The target is a DUF2513 domain-containing protein from Hyphomicrobiales.

Target sequence: MDMKLELDLLRELLLYVEEKADRPVSALEDITIEGWTREQIAYHVIIAAEDGLIKAIIDDVPDTEDPDIVNVAYIVNRLTGRGHEMLGVIRAPKHWRWIKAQSSKVGVATVGALFKLGQDYVKMELGLG

Starting minibinder sequence: DEEADMKYLQIALFLRKGIIYAENLIKAGKGVEEAKELLKKVNEITDFLEENPDDVMEVLKKQ

Modelled complex:
Amino acid sequence: MDMKLELDLLRELLLYVEEKADRPVSALEDITIEGWTREQIAYHVIIAAEDGLIKAIIDDVPDTEDPDIVNVAYIVNRLTGRGHEMLGVIRAPKHWRWIKAQSSKVGVATVGALFKLGQDYVKMELGLG
Amino acid sequence: DEEADMKYLQIALFLRKGIIYAENLIKAGKGVEEAKELLKKVNEITDFLEENPDDVMEVLKKQ
Repeated sequence: MDMKLELDLLRELLLYVEEKADRPVSALEDITIEGWTREQIAYHVIIAAEDGLIKAIIDDVPDTEDPDIVNVAYIVNRLTGRGHEMLGVIRAPKHWRWIKAQSSKVGVATVGALFKLGQDYVKMELGLG
Repeated sequence: DEEADMKYLQIALFLRKGIIYAENLIKAGKGVEEAKELLKKVNEITDFLEENPDDVMEVLKKQ
């Protein structure tokens, strides 16, 4: 099963965590975002944690009947500093539309490449380069 | 306290795994009544954890 990075979902996930993690020790579970499956959301929690955007703990739960099904348990605590920085460059809809257009042209498939595009747009808008 | 914070998250994760496990048993029709009772208990504990984070954290810091 080949899950892929969905840029819109990653952005919505970071926004969700920023909004819902309003305590020093928040424990977000079973995150739901309209338009996305729980499986897609769990995959993006994994990616975001691996790339240091969120503080989360994750484990597998064995499926009772089908060994090919992976059930993922996660607890999301909060955005990291890198997560806040990423959101800072992708939050605004105008920035986001430009970033997605560029991502389609160059085939962005990683969090790092997405962050770089966000930084480039901010520099362009501020006249820095 | 990072150590106590991590313990809190680990407890939450354990409870979440219990919910998923119980839901899978119900879906599979295996021990459904026992699994429903487990699910109810785990949800009650999860609610307590979420509603009383400072009290729980105080206990964890003493560990």

Every structure and binding outcome here is computed, and none has been measured.

We begin with the binder swap K17->W, which, going by the prediction, appears to compromise binding severely. In the starting design, K17 sits on the first helix, lies against the target's strand residues D59 and V61, and forms a salt bridge with D59. With tryptophan there, the binder has no reliable placement on the target. Lost charge and added bulk are both plausible causes. The starting sequence remains our working design.

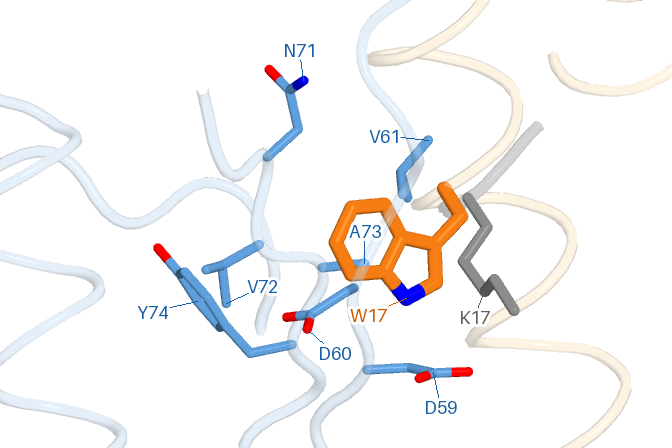
K17->W overlaid on the earlier pose near target D59 and V61, with the old side chain gray, the new one orange and target residues blue. Each close-up shows one of several predicted models, with close polar atoms joined by dashes; some don't hold up in repeat predictions, and the text doesn't count them.

The next variant pairs R16->A with P53->F, and my guess from the modelling is that it weakens binding greatly. The binder's R16 rests against target loop residues E29 and D30, making a salt bridge to D30, while its P53, on the second helix, only grazes target R23. The variant finds no convincing pose. I suspect the missing arginine, though the two swaps can't be separated here.

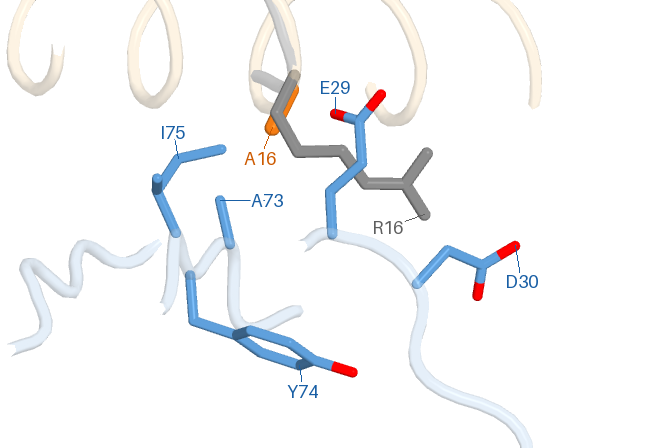
R16->A overlaid on the earlier pose, beside target E29, D30 and I75.

In this binder, E50->L is predicted to reduce binding sharply. E50, on the second helix, lies close to the target's E29, so you might expect that removing one of the negative charges would relieve a repulsion. Yet the leucine variant has no dependable bound structure. The contacts don't explain this result, and we keep the glutamate.

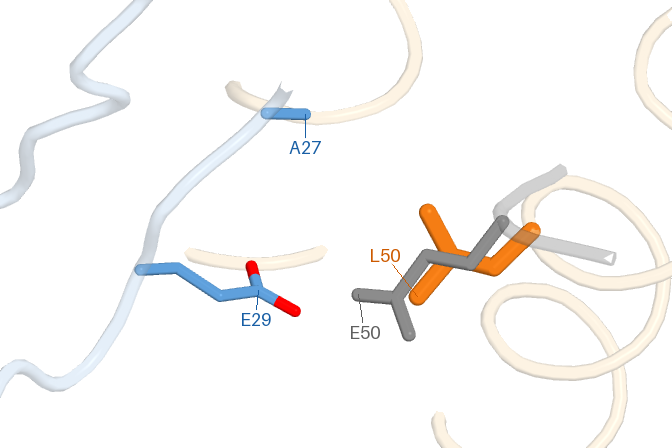
E50->L, with target A27 and E29.

With I19->K, the binder's predicted hold on the target tightens. Neither side chain at this first-helix position touches the target consistently. The gains come elsewhere, as binder D5 meets target V25 and binder R16 reaches target A73. Perhaps an extra positive charge suits this acidic surface, or perhaps the helix settles a little differently. K19 goes into the working design.

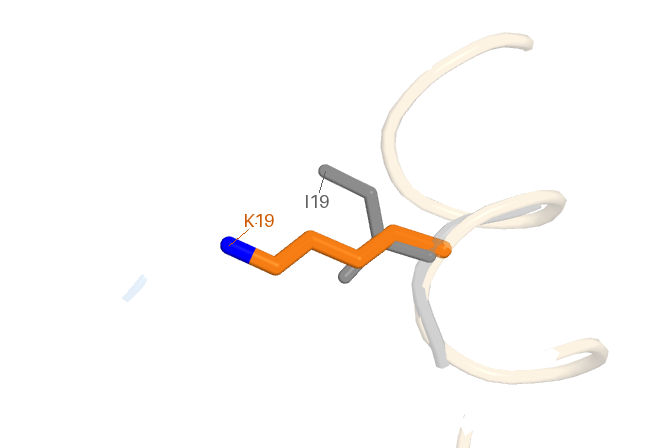
I19->K, with no target residue near enough to be drawn.

In the presence of K17->E, computed binding appears greatly diminished. The glutamate still lies against target D59 and V61, but it puts a negative charge beside D59, where lysine made a salt bridge. The binder also gains a salt bridge from K30 to target E65 and contact between its P53 and target R23. Those evidently can't compensate, which suggests that charge matters a great deal at binder position 17.

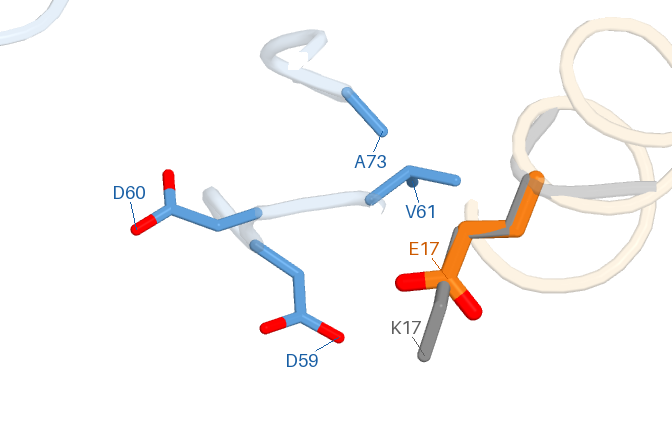
K17->E, next to target D59 and V61.

Against the working design, the combination of R16->N, K17->S and Y21->I is predicted to make a far poorer binder. Short, neutral side chains replace those that paired with target D30 and D59, whereas the binder's Y21 only brushed target V61. No credible complex emerges. Losing the salt bridges is the likeliest explanation, although this variant isolates none of its swaps.

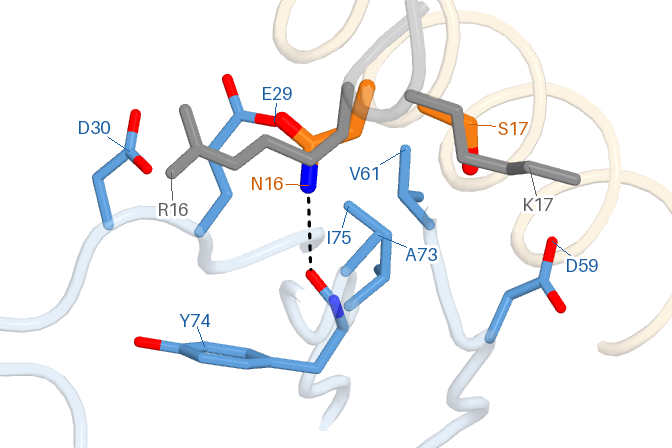
R16->N and K17->S, facing target E29, D30, D59 and V61.

According to the computation, L13->F together with K17->E appears to compromise binding badly. The binder's L13 nestles among target I57, A73, Y74 and I75, a largely hydrophobic patch on the strands, and its K17 pairs with target D59. This variant can't be placed with any certainty. Phenylalanine may crowd the patch, but K17->E does very poorly alone, so we learn little about the ring itself.

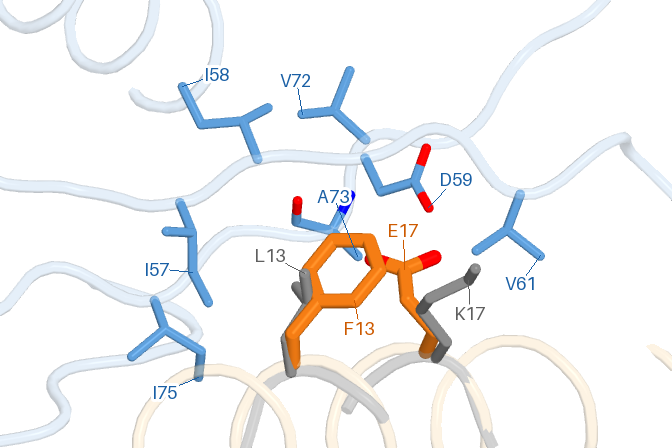
L13->F and K17->E overlaid on the earlier pose, with target I57, D59, V61, A73 and I75.

My reading of the prediction is that L25->F leaves binding about unchanged. The binder's L25, toward the end of the first helix, hardly reaches target T64, and the larger phenylalanine does settle against it. Presumably a ring leaning on a small, polar loop residue buries too little greasy surface to matter. The working design keeps its leucine.

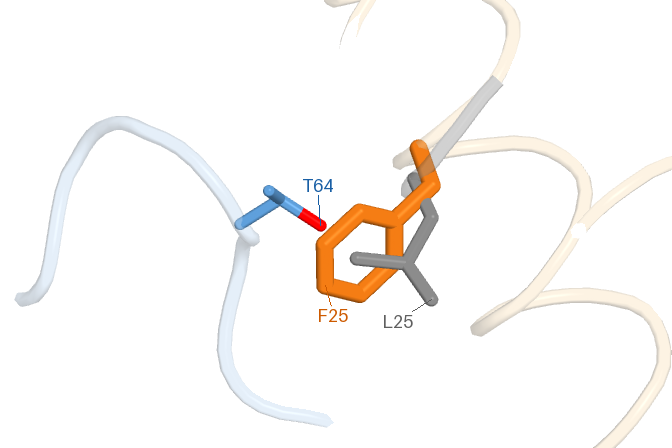
L25->F, beside target T64.

In this binder, L49->V with P53->H boosts predicted binding. Both lie on the second helix, where position 49 makes no lasting contact with the target before or after. At position 53, proline only skims target R23, whereas histidine lies along R23, P24 and V25. That fuller cover of the loop could be the reason, and removing a proline may also help the helix, but I can't rule out a contribution from the valine. We carry both swaps forward.

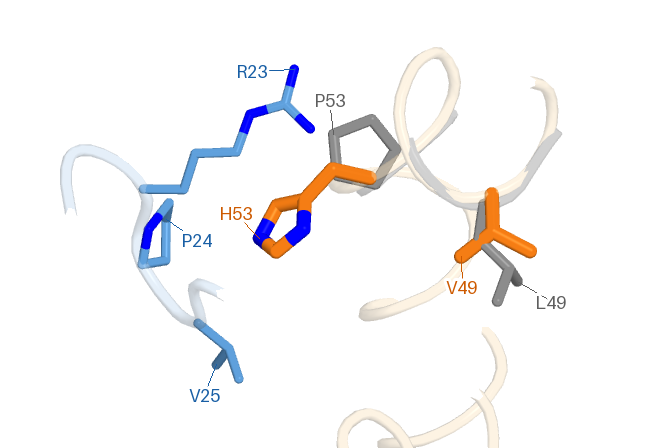
P53->H and L49->V, with target R23, P24 and V25.

With K17->L, I20->Q and E50->L, the modelled hold on the target loosens drastically. In the working design, K17 pairs with target D59, I20 sits against target V61, N71 and A73, and E50 now has a backbone hydrogen bond with target R23. The variant yields no trustworthy pose. Swaps at binder positions 17 and 50 have already fared very poorly alone, so the glutamine's share is unknown.

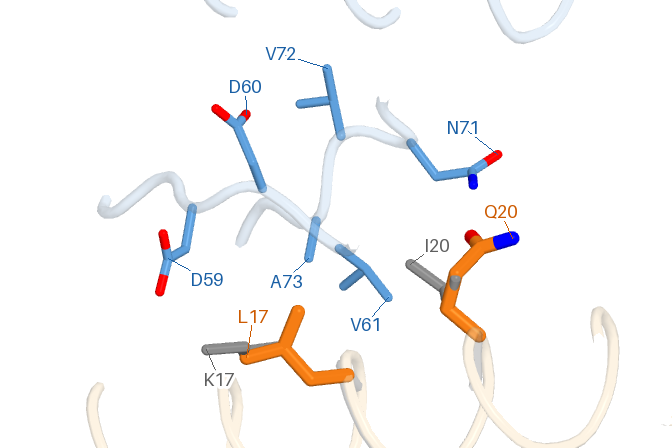
K17->L and I20->Q overlaid on the earlier pose, near target D59, V61, N71 and A73.

In the presence of R16->K, predicted binding appears diminished. Lysine keeps the salt bridge to target D30 and touches target A73, but it gives up arginine's close fit against E29 and D30. So a positive charge seems to be only part of the job. Arginine's broad, flat tip may cover this acidic loop better than lysine's small amine can, and R16 stays.

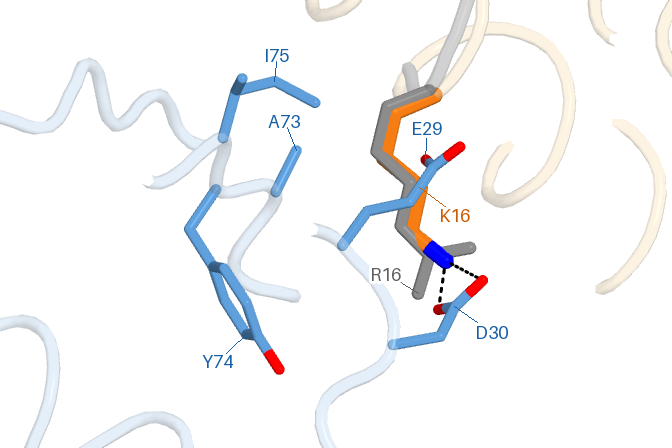
R16->K, among target E29, D30 and A73.

Compared with the working design, a variant carrying A12->R and R16->V is predicted to bind about equally well. The binder's A12 touches only target I75, while R12 adds target A27 and a salt bridge to E29. Its V16 loses the bridge to target D30 and rests on E29, A73 and I75, and the hydrogen bond between binder E50 and target R23 disappears. The new arginine, a helical turn away, may be compensating for the old one. Neither swap is kept.

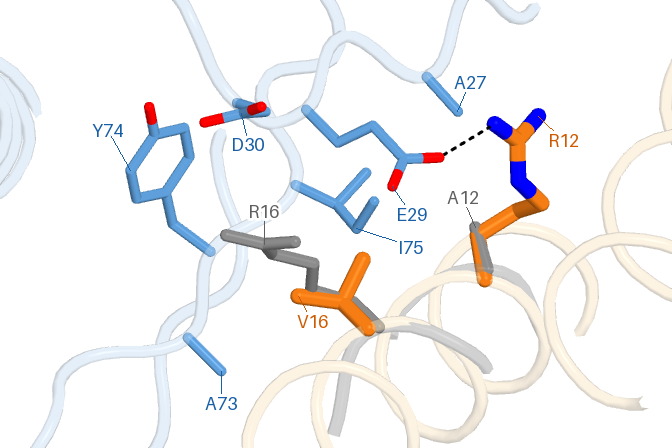
R16->V and A12->R, with target A27, E29, D30, A73 and I75.

By the prediction, the trio of A12->M, H53->Q and M57->L appears to boost binding. Methionine at binder position 12 keeps target I75 and extends to A27. Glutamine at binder position 53 lets go of target R23, stays against P24 and V25, and makes a hydrogen bond to the backbone of V25. The binder's L57 touches target V25, as M57 did. The added hydrophobic contact and the hydrogen bond are both plausible contributors, and all three swaps join the working design.

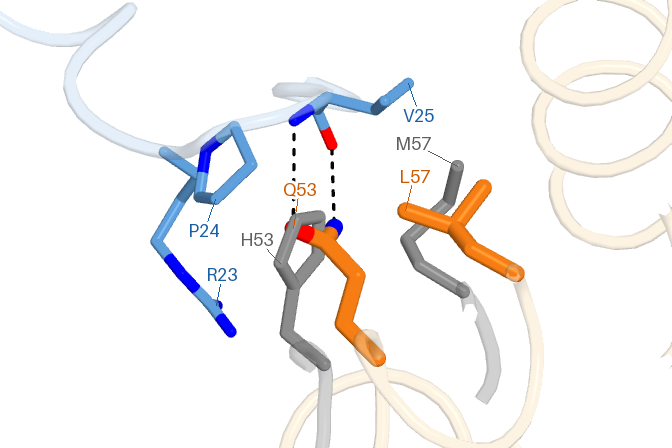
H53->Q and M57->L, along target R23, P24 and V25.

My expectation from the modelling is that L13->E, A28->G and D54->N together weaken binding dramatically. Before the swaps, binder L13 occupies the hydrophobic patch around target I57 and I75, binder A28 leans on target E65, and binder D54 scarcely meets target P24. Afterward there is no reliable pose. Burying a charge in that patch is my main suspect, though glycine could also destabilize the first helix.

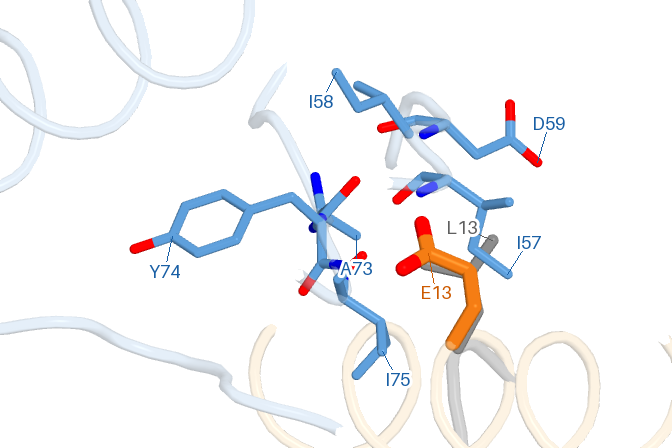
L13->E overlaid on the earlier pose, with target I57, A73, Y74 and I75.

In this binder, combining M12->I, N24->H and L57->Y reduces computed binding by a wide margin. Isoleucine still touches target A27 and I75, tyrosine still touches target V25, and histidine turns a glancing contact with target N71 into a hydrogen bond. Elsewhere, binder I20 loses target N71, and binder K30 trades target T64 for a salt bridge with E65. The binder's E50 loses its bond to target R23 and ends up near the like-charged E29. The new shapes may shift the whole binder, but I can't single out one swap.

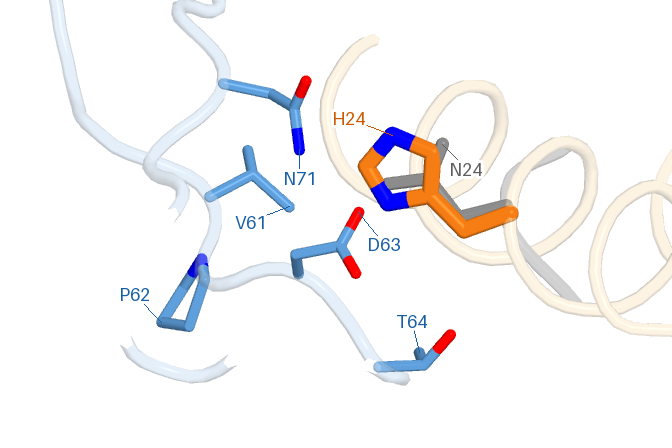
N24->H, near target D63, T64 and N71.

With Q53->F, the binder's expected hold loosens. Phenylalanine covers target R23, P24 and V25, much as histidine did, but it can't make glutamine's hydrogen bond to the V25 backbone. Because this swap comes alone, it gives us better grounds to infer that this loop favors a polar partner for its backbone over extra nonpolar surface. We keep Q53.

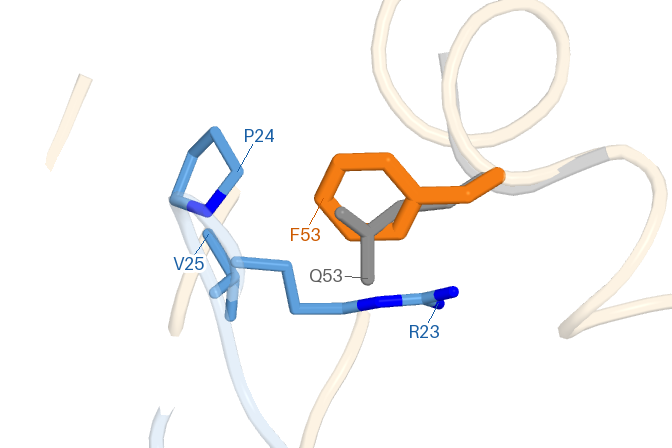
Q53->F, beside target R23, P24 and V25.

In the presence of A28->K, modelled binding appears essentially unaffected. Lysine keeps alanine's contact with target E65 and adds a salt bridge to target D63. Nearby, the binder's K30 leaves target T64 to pair with E65. These charges meet on a loop at the edge of the interface, where water and flexibility probably make salt bridges worth little. A28 stays.

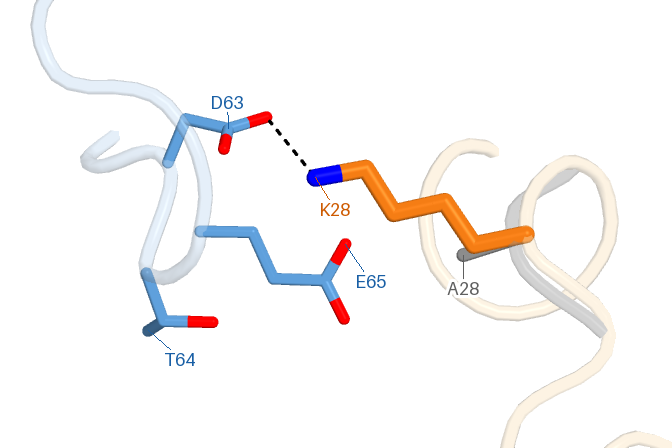
A28->K, with target D63, T64 and E65.

Against the working design, L25->I is predicted to leave binding much the same. Isoleucine, like leucine, only grazes target T64, and the binder's K30 loses its contact with that threonine at no evident cost. Taken with the phenylalanine variant, this suggests that binder position 25 contributes little. The swap isn't carried forward.

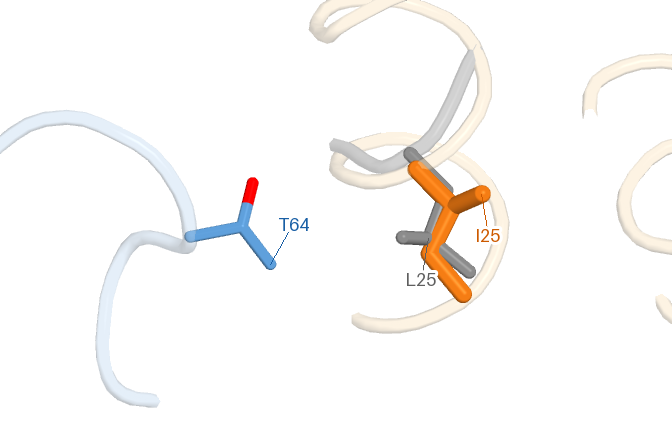
L25->I, near target T64.

Going by the computation, L13->M with I20->H and L25->Y appears to compromise binding. Methionine keeps leucine's partners and adds target I58 and D59, histidine holds target V61 and A73 but loses N71, and tyrosine settles on target T64. Meanwhile, binder R16 shifts from lying against target D30 to touching I75 and pairing with E29. Binder Y21 gains target V61, and binder K30 loses target T64. The original leucine and isoleucine may simply fit the strands better, though the cause isn't isolated.

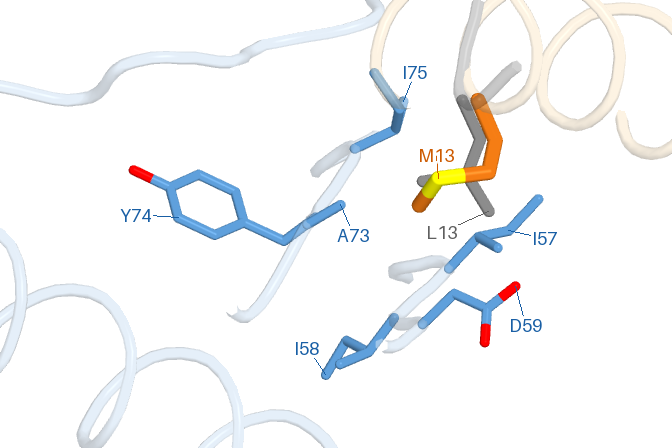
L13->M, among target I57, I58, D59, A73, Y74 and I75.

The best design overall is therefore the working design carrying A12->M, I19->K, L49->V, P53->Q (by way of histidine) and M57->L. It is predicted to bind far better than the starting design, with a confidently modelled interface.

Its sequence is: DEEADMKYLQIMLFLRKGKIYAENLIKAGKGVEEAKELLKKVNEITDFVEENQDDVLEVLKKQ

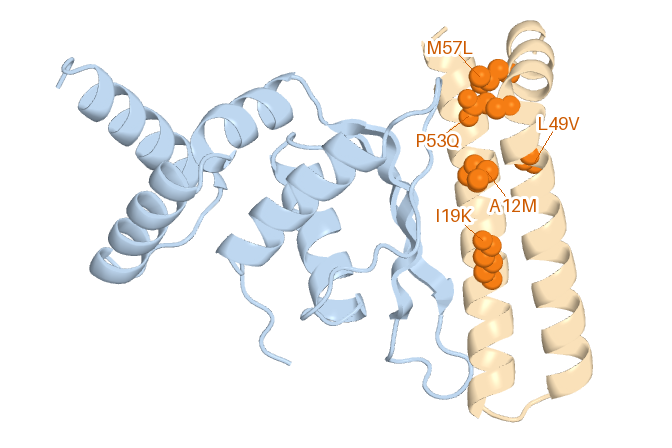
The whole final complex, with the target pale blue, the binder pale orange and the side chains that differ from the start as orange spheres.

So what does this target want? The predictions favor a helix that lays aliphatic side chains across its strands: binder L13 on target I57, A73, Y74 and I75, flanked by binder L9, M12 and I20. Around that core they favor positive charges, above all binder K17 against target D59. They also favor an arginine facing target E29 and D30, supplied by binder R16, although R12 with V16 does about as well. The binder's K19 pairs with target E29 in the final model.

On the binder's second helix, the predictions favor a glutamine at 53 that bonds to the backbone of target V25, with a leucine at 57 alongside, and they favor keeping E50 despite its acidic neighbor. They argue against an acidic or bulky aromatic residue at binder position 17, lysine at 16, leucine at 50, phenylalanine in place of Q53 and, less certainly, a charge at 13. Extra contacts from binder positions 25 and 28 to the target's D63 to E65 loop bring no clear predicted gain.